The target was dienelactone hydrolase, with the sequence: MTTLRIPAGTASLEGDLVEPPGGRAVVVFAHGSGSSRHSPRNRRVAAFLNEQGFGTLLFDLLTPEEGEMDARTARLRFDIGLLAGRLGRVVAWLRAGPAPPSVGLFGASTGAAAALVAAARRPGDVAAVVSRGGRPDLAGPDLAEVRSPTLFVVGGQDRQVLALNEQALEAMGGPAAGHRLVVVPGAGHLFEEPGALEEVGRLTAQWFREHLSE

The starting binder was a nanobody of 123 residues: EVQLVESGGGVVQPGGSLRLSCAASGFIFSDLNLYWYRQAAGIERELIASINNEDEINYVDSVKGRFTISRDNSENTMYLQMNSLRAEDTGLYYCAAYDEIRYTPSDPDPLYWGQGTLVTVSS

Predicted complex (target, then binder):
């Protein structure tokens, strides 16, 4: 694992990179509101993906200075356009080299909305998306422009979020457009029930195995 | 309907202690990111402590080591233990919550707020 700084316009973002074996596929994590690259849940999923042969990049969507300001105001963490723009710049940076990796995005909650907007705006750079308990409705009109195959993973007890994800799947053209929704029975919004987050990891690895280049 | 209700404010001497509570109703409490703000006279509200839905805790420097935030998901209640209180801690203390399930872009404020509980530290 390599801790590094990622240029994103005038900002410098902190990230933790695990290189993929053979340099082929990297999953970039978009953390949720009030979270960071240190999210215990994202780190557990990332560790499983590393065991399955994927590289991972967990990074902070806000700079340290912005994080301190946001801790006082709670304003920047909800600016999906800003977050998606940064995510897109991070993906472009990761792919800038002579042999760019295939990139998948994993987003949780508001991070899922940022991932979908980034995928909509950079279809050639994002090969697939996974959303864990996401709010794809927050992607707004960009949702209909997502071409990247997207897996929505939603807890069966997370009924309001499930309905929002079903509506998003339909708006994106459903399974015919290459998208899928999977319900994890008995899981709530945060997938804290025994085995629930492990199931997220398995579904995520399966999706990225199917859609990221080796 | 959703509600946050603070309690435990009062008058205390410098060096004293108070414990604030924030009771939540109508939420799935374990999903919430939770916050304590305070507002001194003539100043904007400032966030002083937070605990998210992964139990990650943050404090501003002015309260570190003196204040302790905690949550009890079984009682749907957040707490702020305030020790070694100073005159500059005087203010109205607010509980706030972010509920990512209920949030909509049409809301003018992403946070839900309590009505506040007054803490006065005076000799």

Residues are numbered sequentially along each chain, not by an antibody scheme. All structures and binding outcomes here were predicted by computation, and none was measured.

The site combined loops and helices. The binder's CDR2 lay against the target's polar stretch from G34 to R41. CDR3 reached target S109, R135 and H189 and the hydrophobic side chains of F78 and L138. CDR1 touched target S33, R77 and H189, while the framework rested on target A71. Each step was built on, and compared with, the best design so far, called the reference.

## Step 1: positions 35 and 54

The binder changed from Y to N at position 35 and E to M at position 54. Y35 had hydrogen-bonded to target R77, while E54 had lain along target S39, P40 and R41, with hydrogen bonds and a salt bridge to the arginine. The pair was predicted to be severely damaging and was dropped. No reliable bound arrangement emerged, and the two swaps' effects could not be separated.

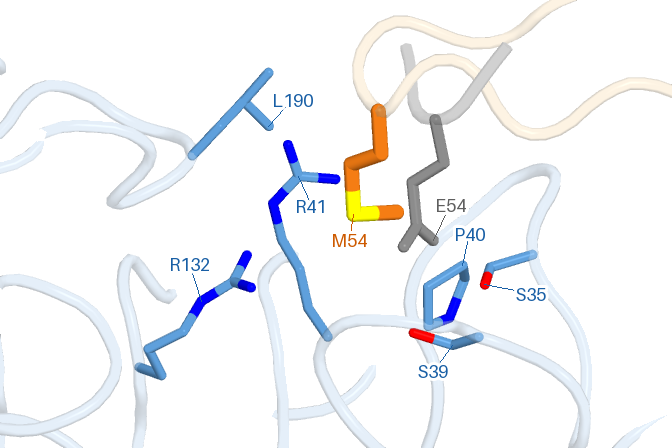
E to M at position 54 near target S39, P40 and R41, with the old side chain gray, the new one orange and target residues blue. Only one of the repeated predictions is pictured each time, with dashes for its possible hydrogen bonds; only those that persist from model to model count as bonds in the text.

## Step 2: positions 33 and 101

This step paired N to H at position 33 with I to Y at position 101. N33 had hydrogen-bonded to the backbone of target S33, and I101 had rested against target Q160 and H189. The prediction was strongly damaging, so neither was kept. H33 touched target G34 without the hydrogen bond, Y101 met target V161 and H189, and binder E100 lost its packing against H189. Either swap could have been responsible.

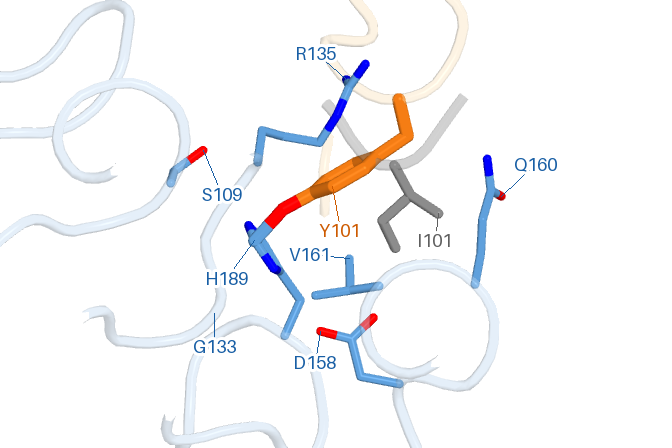
I to Y at position 101, with target Q160, V161 and H189.

## Step 3: position 54

A lone swap, E to T at position 54, replaced the CDR2 acid that engaged target S39, P40 and R41. It was predicted to be highly damaging and was discarded. The binder could no longer be placed with confidence. Threonine is short and neutral, which suggested that the charge pairing with R41 helped anchor the loop.

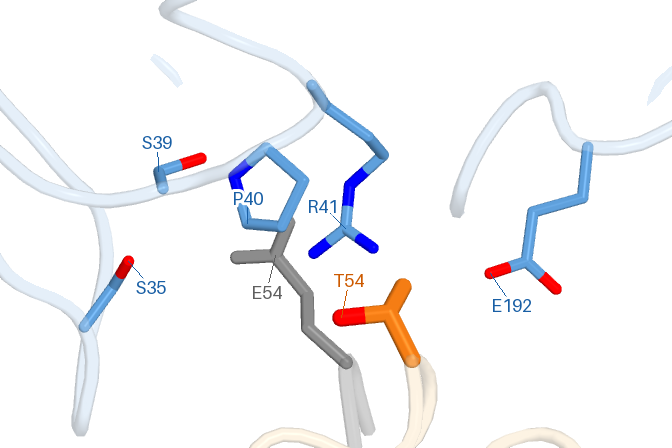
E to T at position 54, beside target S39, P40 and R41.

## Step 4: position 98

In CDR3, Y to M at position 98 replaced a ring that lay against target S33 and F78. This was predicted to be advantageous, and the variant became the reference. M98 touched the same residues, so the contacts alone did not explain the gain. A slimmer nonpolar chain may have fitted more easily beside F78.

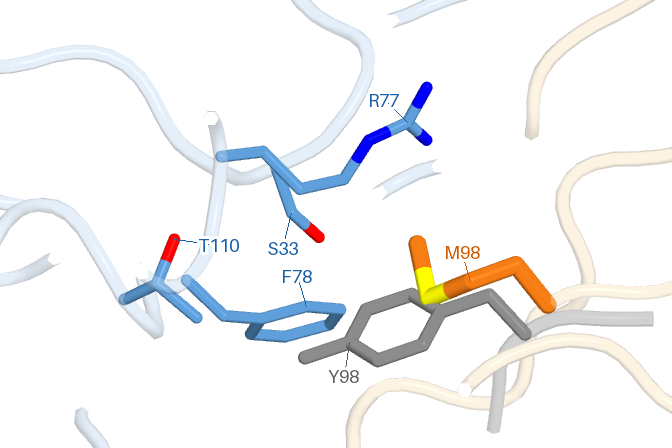
Y to M at position 98, with target S33, R77 and F78.

## Step 5: position 101

Next, I to Y at position 101 was tried alone. In the reference, I101 contacted target Q160, V161 and H189, and its backbone hydrogen-bonded to target R135. The swap was computed to be very damaging and was not retained. Y101 added a hydrogen bond to target D158, but the R135 bond disappeared, as did binder E100's packing on H189. The larger ring probably displaced the loop.

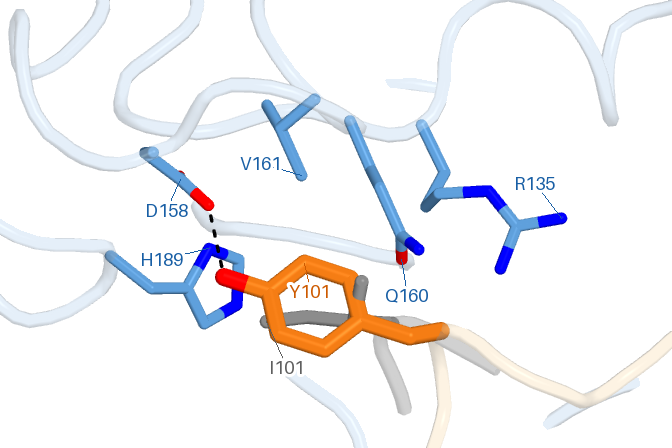
I to Y at position 101, among target R135, D158, V161 and H189.

## Step 6: position 103

The swap was Y to L at position 103, where tyrosine spanned target F78 and L138 and bonded through its backbone to target R135. A damaging prediction left the reference unchanged. L103 kept F78 and the backbone bond but lost L138, and binder E100 lost a hydrogen bond to target S33. Leucine may have covered this hydrophobic patch less well than a broad ring.

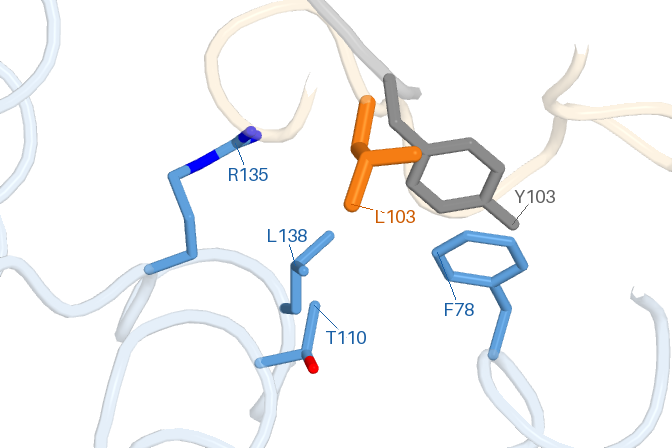
Y to L at position 103, with target F78, R135 and L138.

## Step 7: positions 54 and 100

Two acids changed together: E to W at position 54 and E to W at position 100. E54 had engaged target S35 and S39 through R41, while E100 had hydrogen-bonded to target S33, S109, H189 and, through its backbone, R135. Predicted to be severely damaging, the pair was set aside. No dependable complex was modelled. Bulky neutral rings plausibly suited these polar sites poorly, though neither swap was isolated.

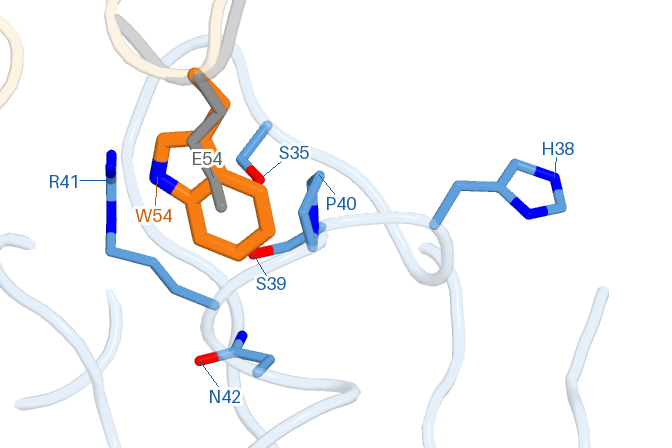
E to W at position 54, laid onto the reference's pose near target S39, P40 and R41.

## Step 8: positions 33 and 54

Here N to S at position 33 accompanied E to Y at position 54. The asparagine had bonded to the backbone of target S33, and the glutamate to target S35, S39 and R41. The combination was predicted to be strongly damaging and went no further. The binder's new serine found no stable partner, and Y54 leaned on target R41 and L190 without hydrogen bonds or a salt bridge. Packing apparently could not replace the lost polar interactions.

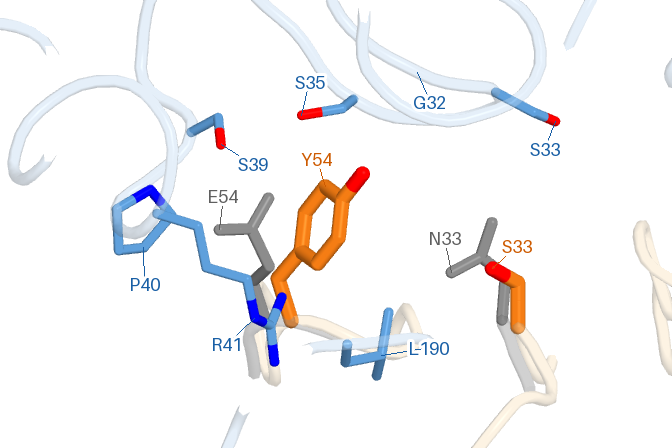
E to Y at position 54 and N to S at position 33, with target S33, R41 and L190.

## Step 9: position 101

With I to Q at position 101, an amide replaced the hydrocarbon next to target Q160, V161 and H189. The reference stood, as the predicted effect was highly damaging. Q101 still touched V161 and H189 but lost Q160 and the backbone bond to target R135. Together with the tyrosine result, this suggested a space suited to a compact nonpolar residue.

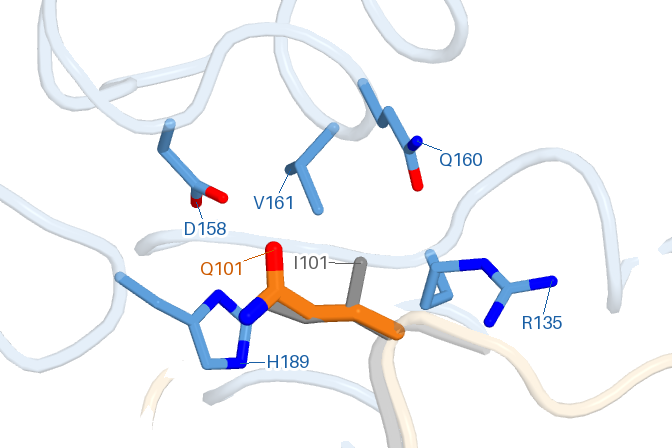
I to Q at position 101, near target R135, Q160, V161 and H189.

## Step 10: position 100

The swap E to H at position 100 altered the residue hydrogen-bonded to target S33, S109 and H189. It was predicted to be severely damaging and was rejected. No trustworthy binding geometry remained to inspect. A carboxylate can accept several hydrogen bonds at once, a role that a mostly neutral ring probably could not fill.

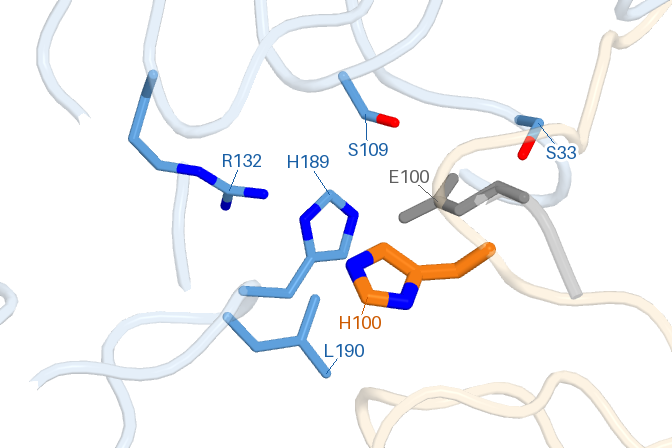
E to H at position 100, laid onto the reference's pose beside target S33, S109 and H189.

## Step 11: position 53

In CDR2, N to E at position 53 changed a residue that bonded to target R41 through both side chain and backbone, and touched target L190. The prediction was very damaging, and asparagine stayed. E53 kept L190 but lost its bonds to R41. New contacts elsewhere, including a salt bridge from binder E44 to target R72, did not compensate. The longer acid was presumably badly placed to pair with R41, despite its complementary charge.

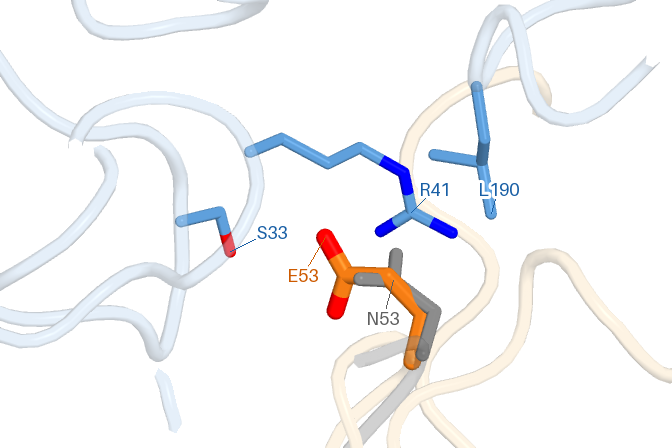
N to E at position 53, with target S33, R41 and L190.

## Step 12: positions 54 and 101

Two side chains were shortened: E to D at position 54 and I to V at position 101. E54 had engaged target S35 and S39 through R41, and I101 target R135, Q160, V161 and H189. Together they were predicted to be advantageous, and both entered the reference. D54 kept the S39 hydrogen bond and R41 salt bridge but released S35, while binder E56 gained bonds to target S35 and S36. V101 preserved isoleucine's contacts. Similar chemistry in less space may have seated the loops better, but neither swap could be credited alone.

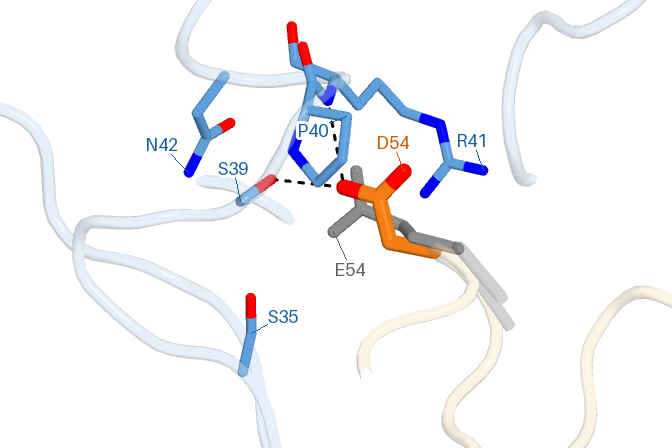
E to D at position 54, beside target S35, S39, P40 and R41.

## Step 13: position 98

The next swap was M to I at position 98, where methionine by then touched only target F78. Isoleucine was predicted to be advantageous and was carried forward. It lay against target R77 as well as F78. A branched, less flexible hydrophobe likely filled this spot more snugly than methionine or tyrosine.

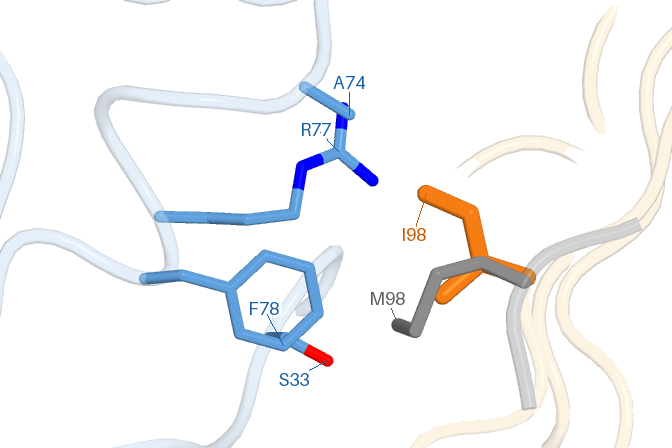
M to I at position 98, with target A74, R77 and F78.

## Step 14: position 100

Changing E to D at position 100 shortened the acid that reached target S33, S109 and H189. This was predicted to be tolerated, with essentially no change, so the reference kept glutamate. D100 held the S33 bond and the backbone bond to target R135 but lost S109 and H189. Given the histidine result, negative charge seemed to matter more than those particular contacts.

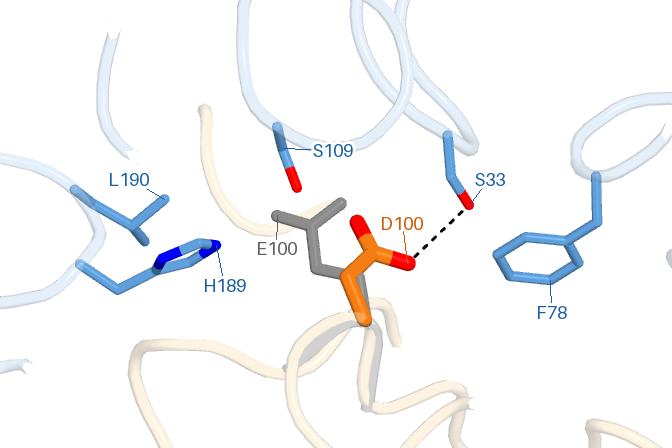
E to D at position 100, near target S33, S109 and H189.

## Step 15: position 56

The swap E to N at position 56 replaced an acid that hydrogen-bonded to target S35 and S36 and rested on target P40. It came out as damaging in the prediction and was dropped. N56 only grazed S36, and some CDR3 contacts rearranged. The shorter, neutral amide probably lacked the reach or charge to hold the serines.

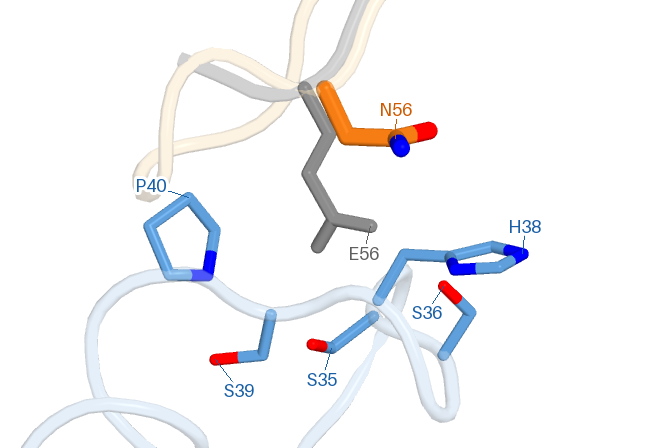
E to N at position 56, with target S35, S36 and P40.

## Step 16: position 103

With Y to M at position 103, a flexible chain replaced the ring on target F78 and L138. The swap was predicted to be strongly damaging, and tyrosine remained. M103 kept both partners and the backbone bond to target R135, so its own contacts did not explain the drop. However, binder E100 lost its bond to target S33 and its packing on target H189, and binder P110 left target A74. As with leucine, removing the ring may have unsettled CDR3.

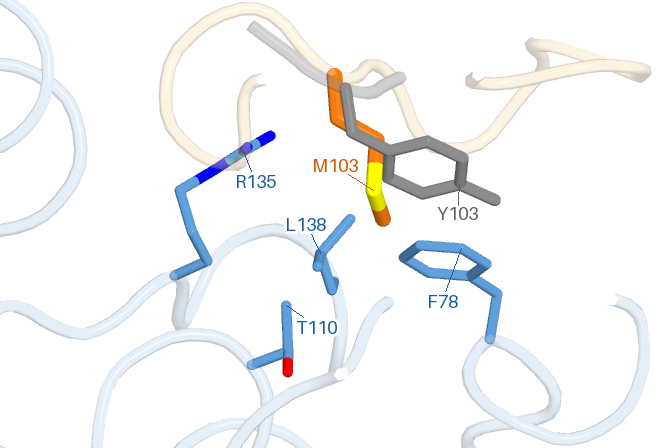
Y to M at position 103, beside target F78, R135 and L138.

## Step 17: position 30

In CDR1, S to R at position 30 enlarged a residue that only brushed target L190 and E192. Arginine was predicted to be tolerated, making no clear difference, and was not adopted. It packed against L190 and formed a salt bridge with E192, but repulsion from nearby target R41 may have cancelled the benefit.

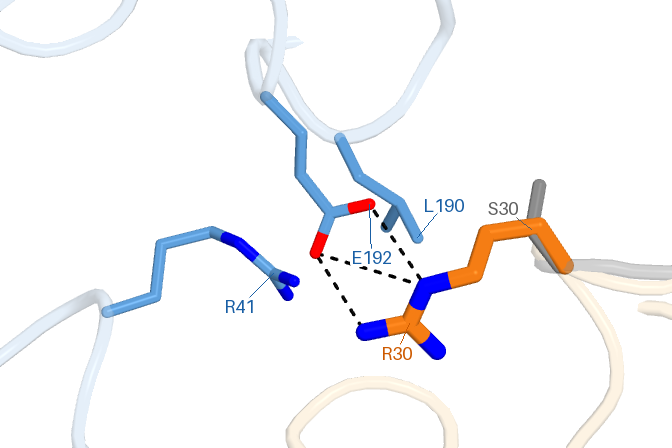
S to R at position 30, with target R41, L190 and E192.

## The resulting design

The best design overall had the sequence: EVQLVESGGGVVQPGGSLRLSCAASGFIFSDLNLYWYRQAAGIERELIASINNDDEINYVDSVKGRFTISRDNSENTMYLQMNSLRAEDTGLYYCAAIDEVRYTPSDPDPLYWGQGTLVTVSS

It carried E to D at position 54, Y to I at position 98 (by way of methionine) and I to V at position 101. It was predicted to bind far better than the starting nanobody, with a confidently modelled interface.

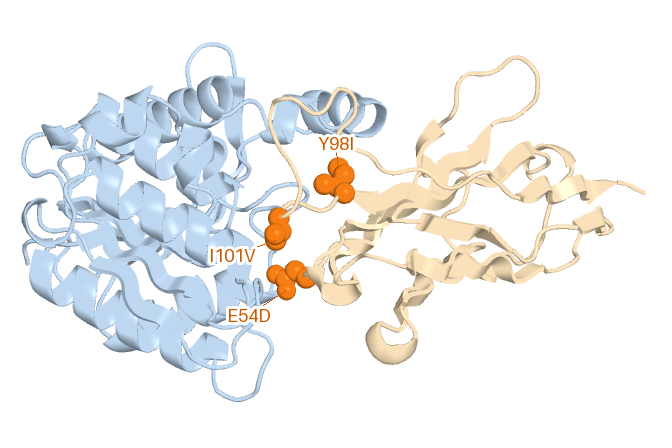
The whole final complex, with the target pale blue, the binder pale orange and the side chains that differ from the start as orange spheres.

## What the target wanted

The predictions favored two acidic anchors on the binder. Position 54 paired with target R41 and hydrogen-bonded to S39, using aspartate in the best design. Position 100 faced target S33, S109 and H189 and accepted either acid. Around the first anchor, binder N53 and E56 supplied polar contacts to target R41 and to S35 and S36, respectively.

In CDR3, the predictions preferred compact, branched hydrophobes: isoleucine at 98 against target R77 and F78, and valine or isoleucine at 101 against target Q160, V161 and H189. Position 103 did best with its tyrosine ring across target F78 and L138.

The changes to avoid, on these predictions, were removing the acid at 54, 56 or 100, placing glutamate at 53, putting a large or polar residue at 101, and trading the ring at 103 for a nonaromatic chain. Binder positions 33 and 35 changed only alongside other swaps, so their needs remained unresolved. An added hydrogen bond or salt bridge did not by itself ensure better predicted binding; the gains came with side chains of adjusted size and shape that left both anchors in place.